User: The target is an OB-fold nucleic acid binding domain-containing protein from Nannocystis.

Target sequence: MSLARRSLRPVLAALFLATACREPEATDLSIAAARAQEDGTEVTVKGRVSVAPDTFTSATSEHGFAIADDGAGIYIKMDEAASLSLGEEVEVTGVLGQMANMRVVTAEPSGVMSLGKTMAVTAAPIATGDVDEDVEGRLVRVTAPVTKTFVDDAPYGYKLWVDDGSGETQIFVHVSADFDVPVLMALAAGQTLEVTGLAFQYEDIYEIAPRSPEDLVIR

Starting minibinder: LDLEALRGRKFSKEEKRELIKMHRETEDEYKEEAKGMSEEDGEALMAQFEDFKEEFKEVVMAQ

Advisor: Every structure and effect on binding described here is computed, so each is a plausible guess and not a measurement.

User: The first step pairs K31Y with K53F. Binder K31 grazes target Y202 and E203, while K53 forms a salt bridge with target D153 and rests on P155. What happens?

Advisor: The variant is predicted to bind far more weakly, with no reliable placement on the target, so the starting design remains the parent. Losing the positive charge near target D153 may contribute, though the two substitutions cannot be separated.

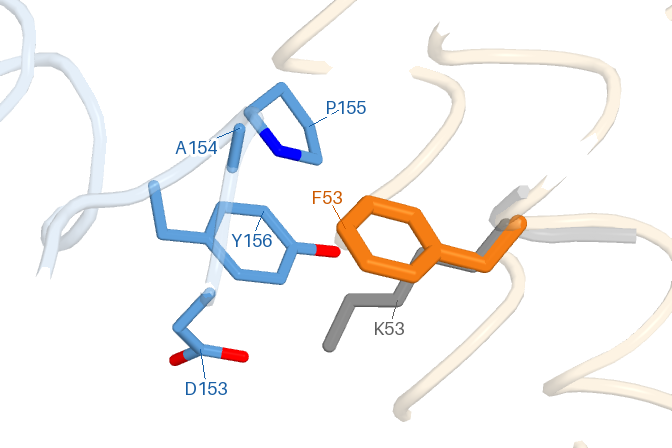
K53F is overlaid on the parent's pose near target D153 and P155, with the old side chain gray, the new one orange and target residues blue. Dashes in these pictures mark polar contacts in a single prediction; some don't hold up in repeat predictions, and the text doesn't count them.

User: What about K21R? That lysine only brushes target S61.

Advisor: Predicted binding is about the same, and the parent stays. The arginine makes a backbone hydrogen bond with target S61, which apparently adds little here.

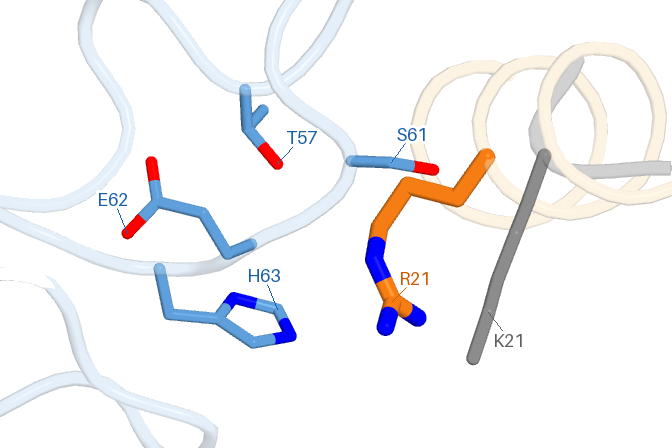
K21R is shown beside target T57, S61 and H63.

User: Next are H23F and E27Y. Both old residues hydrogen-bond to target Y156 and lie against it, and H23 also touches target P155.

Advisor: Together they are predicted to be harmful and are dropped. The binding position becomes uncertain, perhaps because phenylalanine cannot replace histidine's hydrogen bond and tyrosine is much bulkier than glutamate.

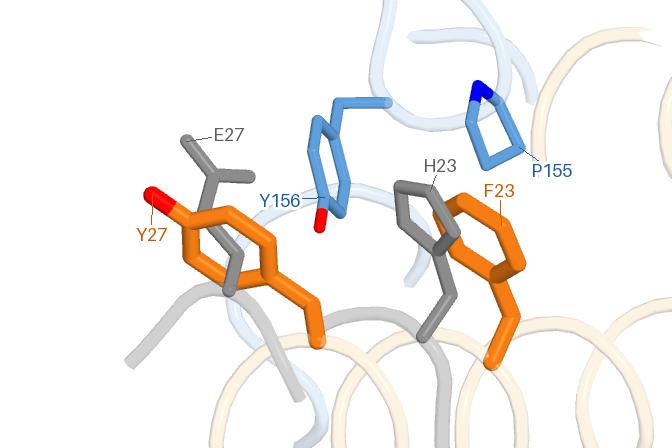
H23F and E27Y appear with target P155 and Y156.

User: And E27L with F56Q? E27 hydrogen-bonds to target Y156, and F56 sits against target P155.

Advisor: Much weaker binding is predicted, with no dependable pose, so neither is kept. Leucine gives up a hydrogen bond and glutamine an aromatic surface against proline; either loss could matter.

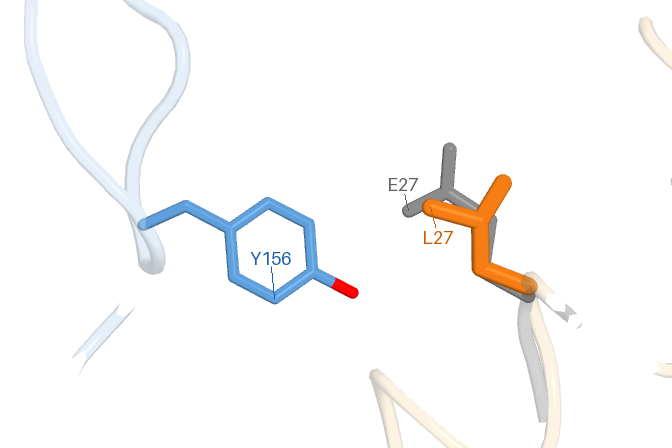
E27L is overlaid on the parent's pose beside target Y156.

User: What does Q48G do? Q48, in the binder's second helix, has no lasting target contact.

Advisor: It is predicted to be harmless but brings no gain, and the parent is unchanged. Glycine makes no steady contact either, which probably explains the indifference.

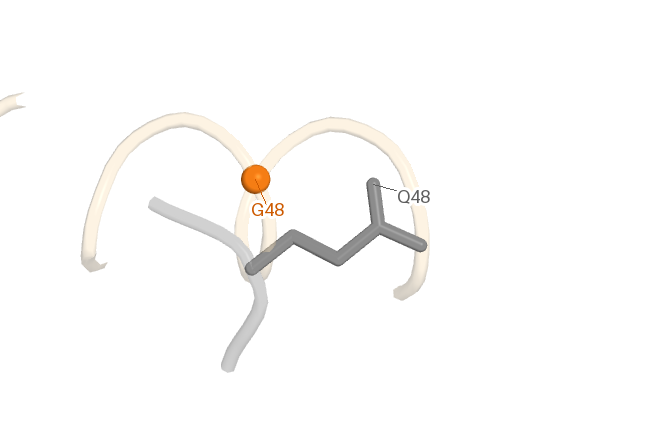
Q48G is shown with no target residue close enough to draw.

User: How about R24T with E27I? Both old residues lean on target Y156; E27 hydrogen-bonds to it, and R24 to the backbone of target A59.

Advisor: This variant is predicted to bind far more weakly and is set aside. It cannot be placed reliably, plausibly because short, branched side chains cannot reach those partners and suit a helix less well.

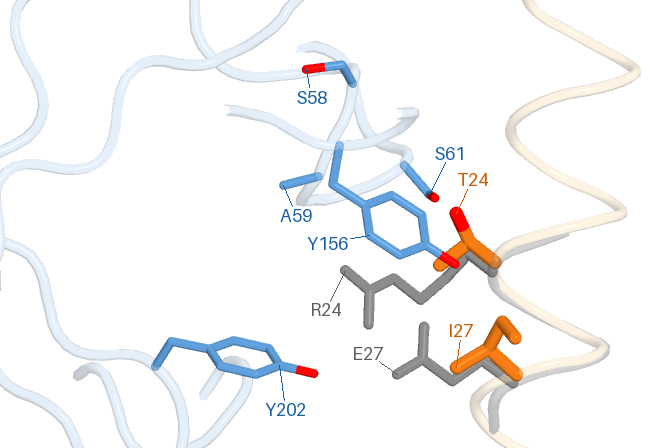
R24T and E27I are overlaid on the parent's pose near target A59 and Y156.

User: Now take K53E and K57I. These lysines form salt bridges with target D153 and D152, respectively.

Advisor: The prediction is weaker binding, so the parent stands. No clear pose emerges, and I suspect glutamate is unwelcome beside the target's aspartates, though its effect is not isolated.

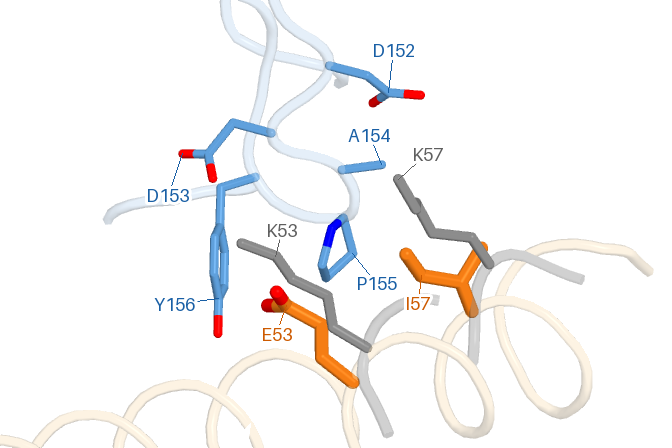
K53E and K57I are shown near target D152 and D153.

User: What of D28M with K57V? D28 has no steady partner, and K57 pairs with target D152 and touches A154.

Advisor: The pair is predicted to be harmful and is not kept. With the placement uncertain, the contacts cannot tell us which substitution is responsible.

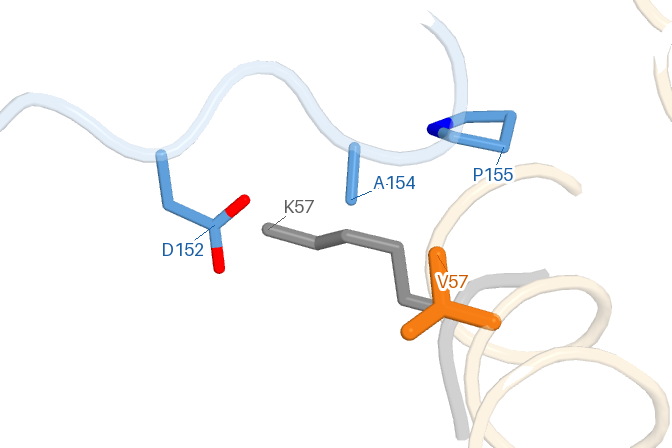
K57V appears beside target D152, A154 and P155.

User: The next step combines K31I and K53R. K31 skims target Y202 and E203, while K53 pairs with target D153 and touches P155.

Advisor: This design is predicted to bind far more tightly and becomes the parent. Binder I31 has no steady contact, whereas R53 keeps the salt bridge and hydrogen-bonds to the backbone of target A154. Arginine's broad, charged tip may suit this acidic loop, but I31 could share the credit.

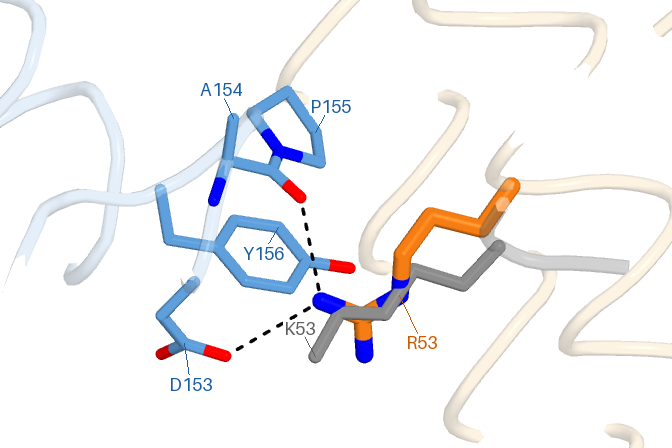
K53R is shown with target D153, A154 and P155.

User: What about I20V? I20, in the binder's first helix, nestles against target S58, P155 and Y156.

Advisor: Valine is predicted to be harmful, so isoleucine stays. V20 still meets target S58 and P155 but loses Y156, suggesting that isoleucine's extra carbon provides useful reach.

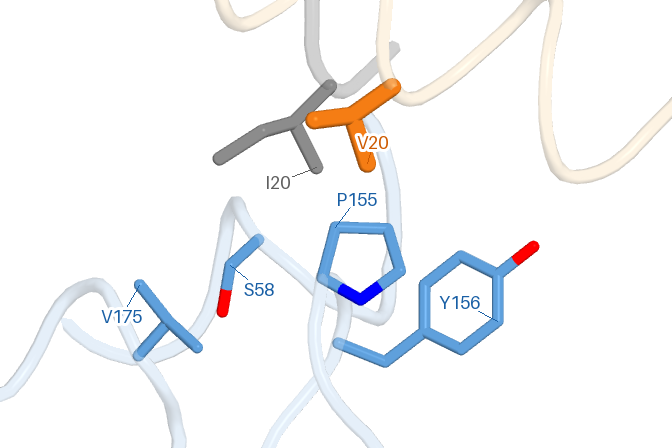
I20V appears among target S58, P155 and Y156.

User: And R17L with K57V? R17 forms a salt bridge with target D54 and touches target T57; binder K57 pairs with target D152 and touches A154.

Advisor: Tighter binding is predicted, and both substitutions enter the parent. L17 lies against target S176, V57 against target A154, and binder K13 gains packing against target D178. The old salt bridges go, as does the one between binder R53 and target D153. New packing may outweigh these losses, although neither substitution is tested alone.

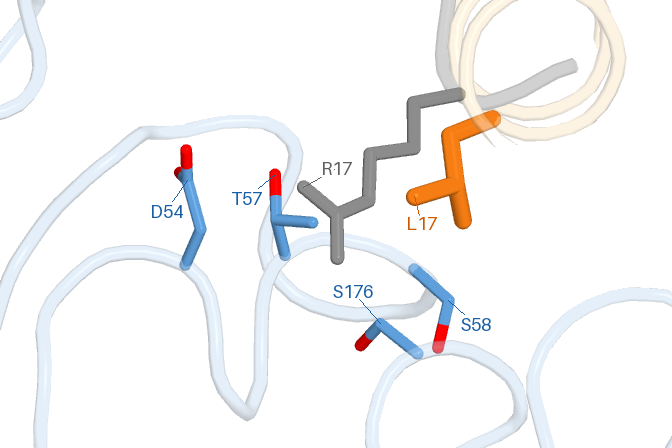
R17L is shown near target D54, T57 and S176.

User: How do I20L and E27D fare? I20 contacts target S58, P155 and Y156, and E27 hydrogen-bonds to that tyrosine.

Advisor: They are predicted to be very harmful and are discarded. Both positions keep their partners, but the binder shifts: L17 leaves target S176 for S61 and H63, R24 hydrogen-bonds to target Y202, and K13 loses target D178. The altered side chain shapes may hold their contacts only by displacing the helix.

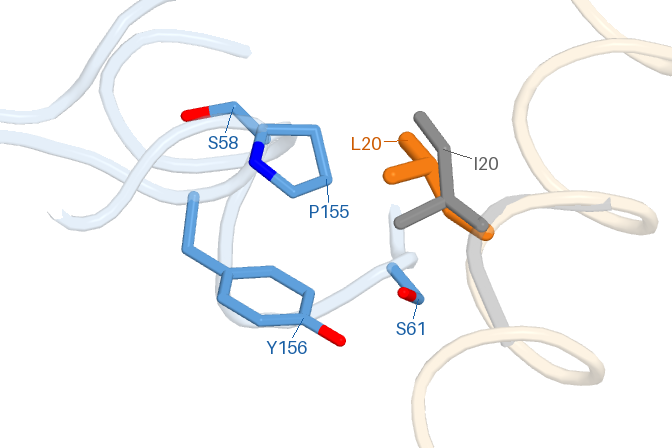
I20L is shown near target S58, P155 and Y156, with the parent overlaid on the new pose.

User: What about R24V? In this parent, R24 lies along target S61 and Y156.

Advisor: The variant is predicted to bind much more weakly, so R24 stays. Valine touches the same residues, but the pose moves: binder I20 trades target Y156 for V175, and R53 meets target Y156. Arginine's length may help set how the helix sits.

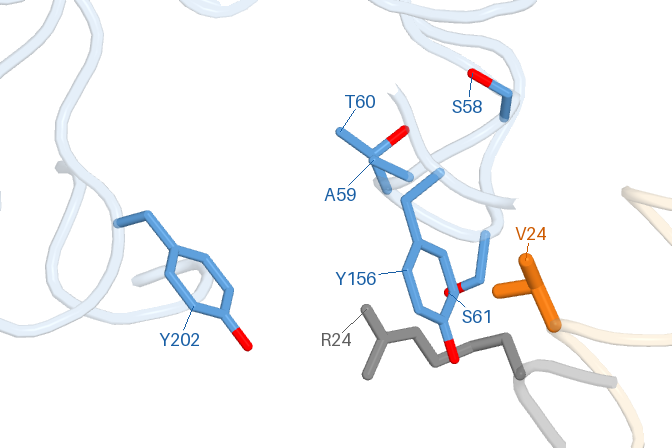
R24V appears with target A59, S61 and Y156.

User: Suppose I20A accompanies E27D, changing the contact with target S58, P155 and Y156 and the hydrogen bond to Y156.

Advisor: Far weaker binding is predicted, without a trustworthy pose, and the parent is retained. Both side chains shorten, so either might fall short of its partners.

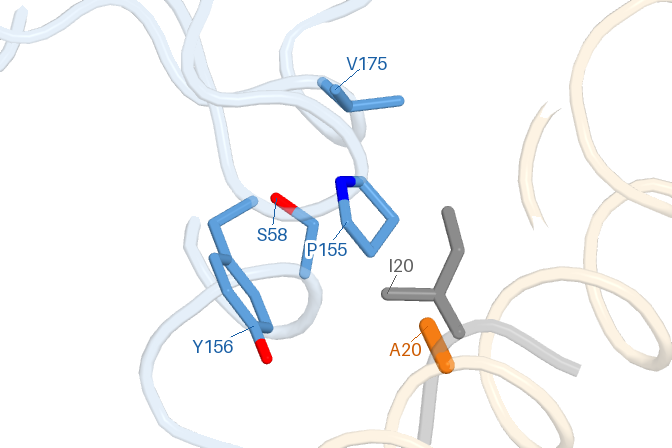
I20A is shown among target S58, P155 and Y156.

User: And I20A alone, facing those same three target residues?

Advisor: It too is predicted to be very harmful and is dropped. The pose is again uncertain, so alanine suffices for the damage, probably by leaving isoleucine's space unfilled.

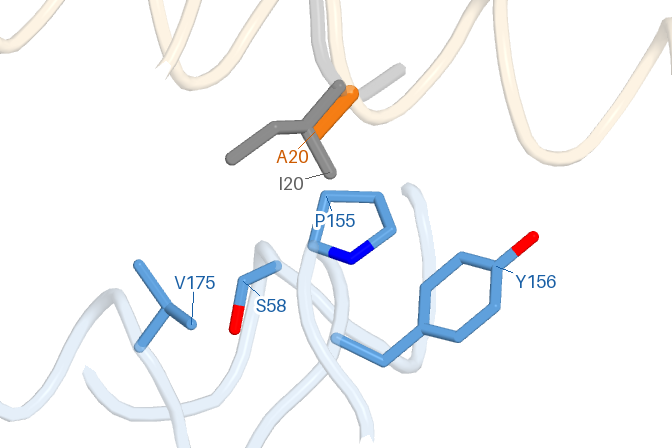
I20A appears beside target S58, P155, Y156 and V175.

User: Next, I20L comes with K21S. I20 has its usual three partners, and K21 lightly touches target S61 and H63.

Advisor: This pair is predicted to bind much more weakly and is not adopted. L20 keeps target S58 and P155 but loses Y156, and S21 only grazes target S61. Both leucine variants fare poorly, hinting that branching matters, but each carries a second substitution.

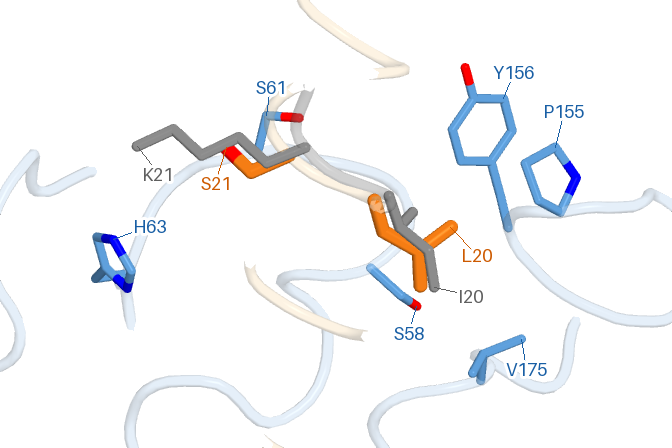
I20L and K21S are shown near target S58, S61, P155 and Y156.

User: What does K21R do in the current parent, where the lysine brushes target S61 and H63?

Advisor: Here it is predicted to be helpful and joins the parent. R21 hydrogen-bonds to target T57, makes a backbone hydrogen bond with target S61, and rests against S61 and H63. Binder K13 and V57 lose their packing on target D178 and A154, respectively. Since K21R is neutral in the starting design, the intervening substitutions may position it better.

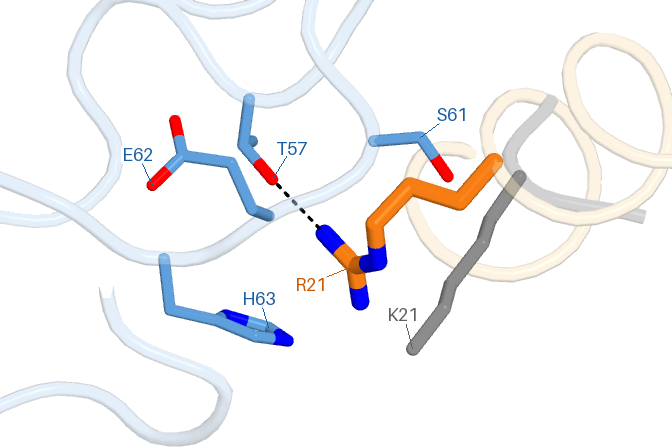
K21R appears with target T57, S61 and H63.

User: And I20H, replacing the isoleucine against target S58, P155 and Y156?

Advisor: Histidine is predicted to be very harmful, so I20 remains. No reliable pose is found, and a flat, polar ring probably fits this spot poorly.

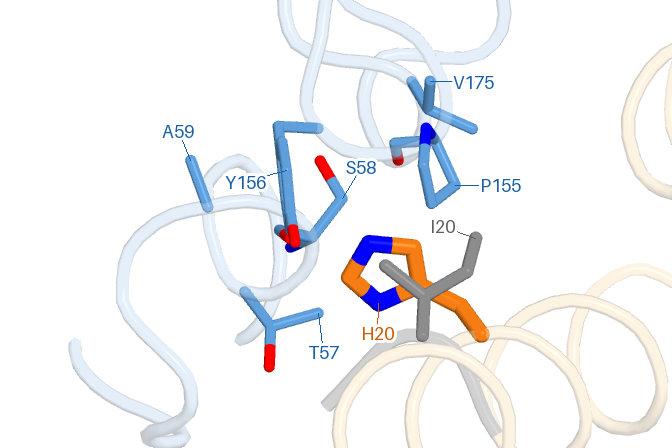
I20H is shown among target S58, P155 and Y156.

User: Which design is best overall?

Advisor: It carries R17L, K21R, K31I, K53R and K57V. It is predicted to bind far more tightly than the start, with a confidently modelled interface.

Final sequence: LDLEALRGRKFSKEEKLELIRMHRETEDEYIEEAKGMSEEDGEALMAQFEDFREEFVEVVMAQ

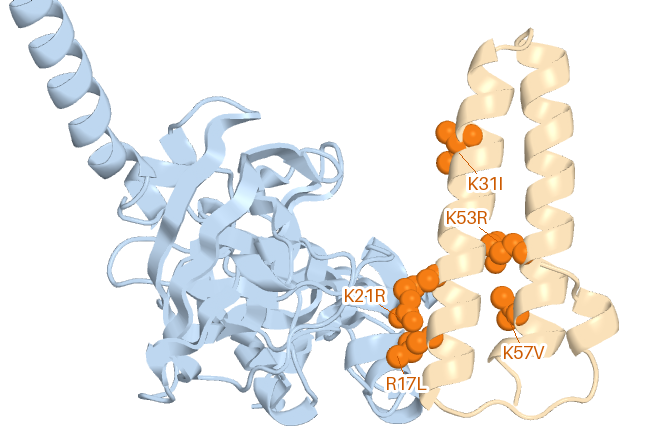
The final complex shows the target in pale blue and the binder in pale orange, with side chains that differ from the start as orange spheres.

User: What does this target want from a binder?

Advisor: The predictions favor a close fit around target P155 and Y156. Binder position 20 prefers isoleucine, which touches both along with target S58. Binder H23 and E27 supply hydrogen bonds to target Y156, the long R24 lies against it, and the nonpolar F56 and M61 cover target P155. Support for H23, E27 and F56 comes only from paired substitutions, and M61 is untested.

Nearby, the favored design has arginine at 21 reaching target T57, S61 and H63, leucine at 17 against target S176, and K13 forming a salt bridge with target D178. Arginine at 53 with isoleucine at 31 is also favored, although the final contacts do not explain why.

The predictions argue against shrinking or reshaping binder I20 and against shortening R24. More tentatively, they disfavor replacing the hydrogen-bonding partners of target Y156 or putting an acidic or aromatic side chain at binder position 53.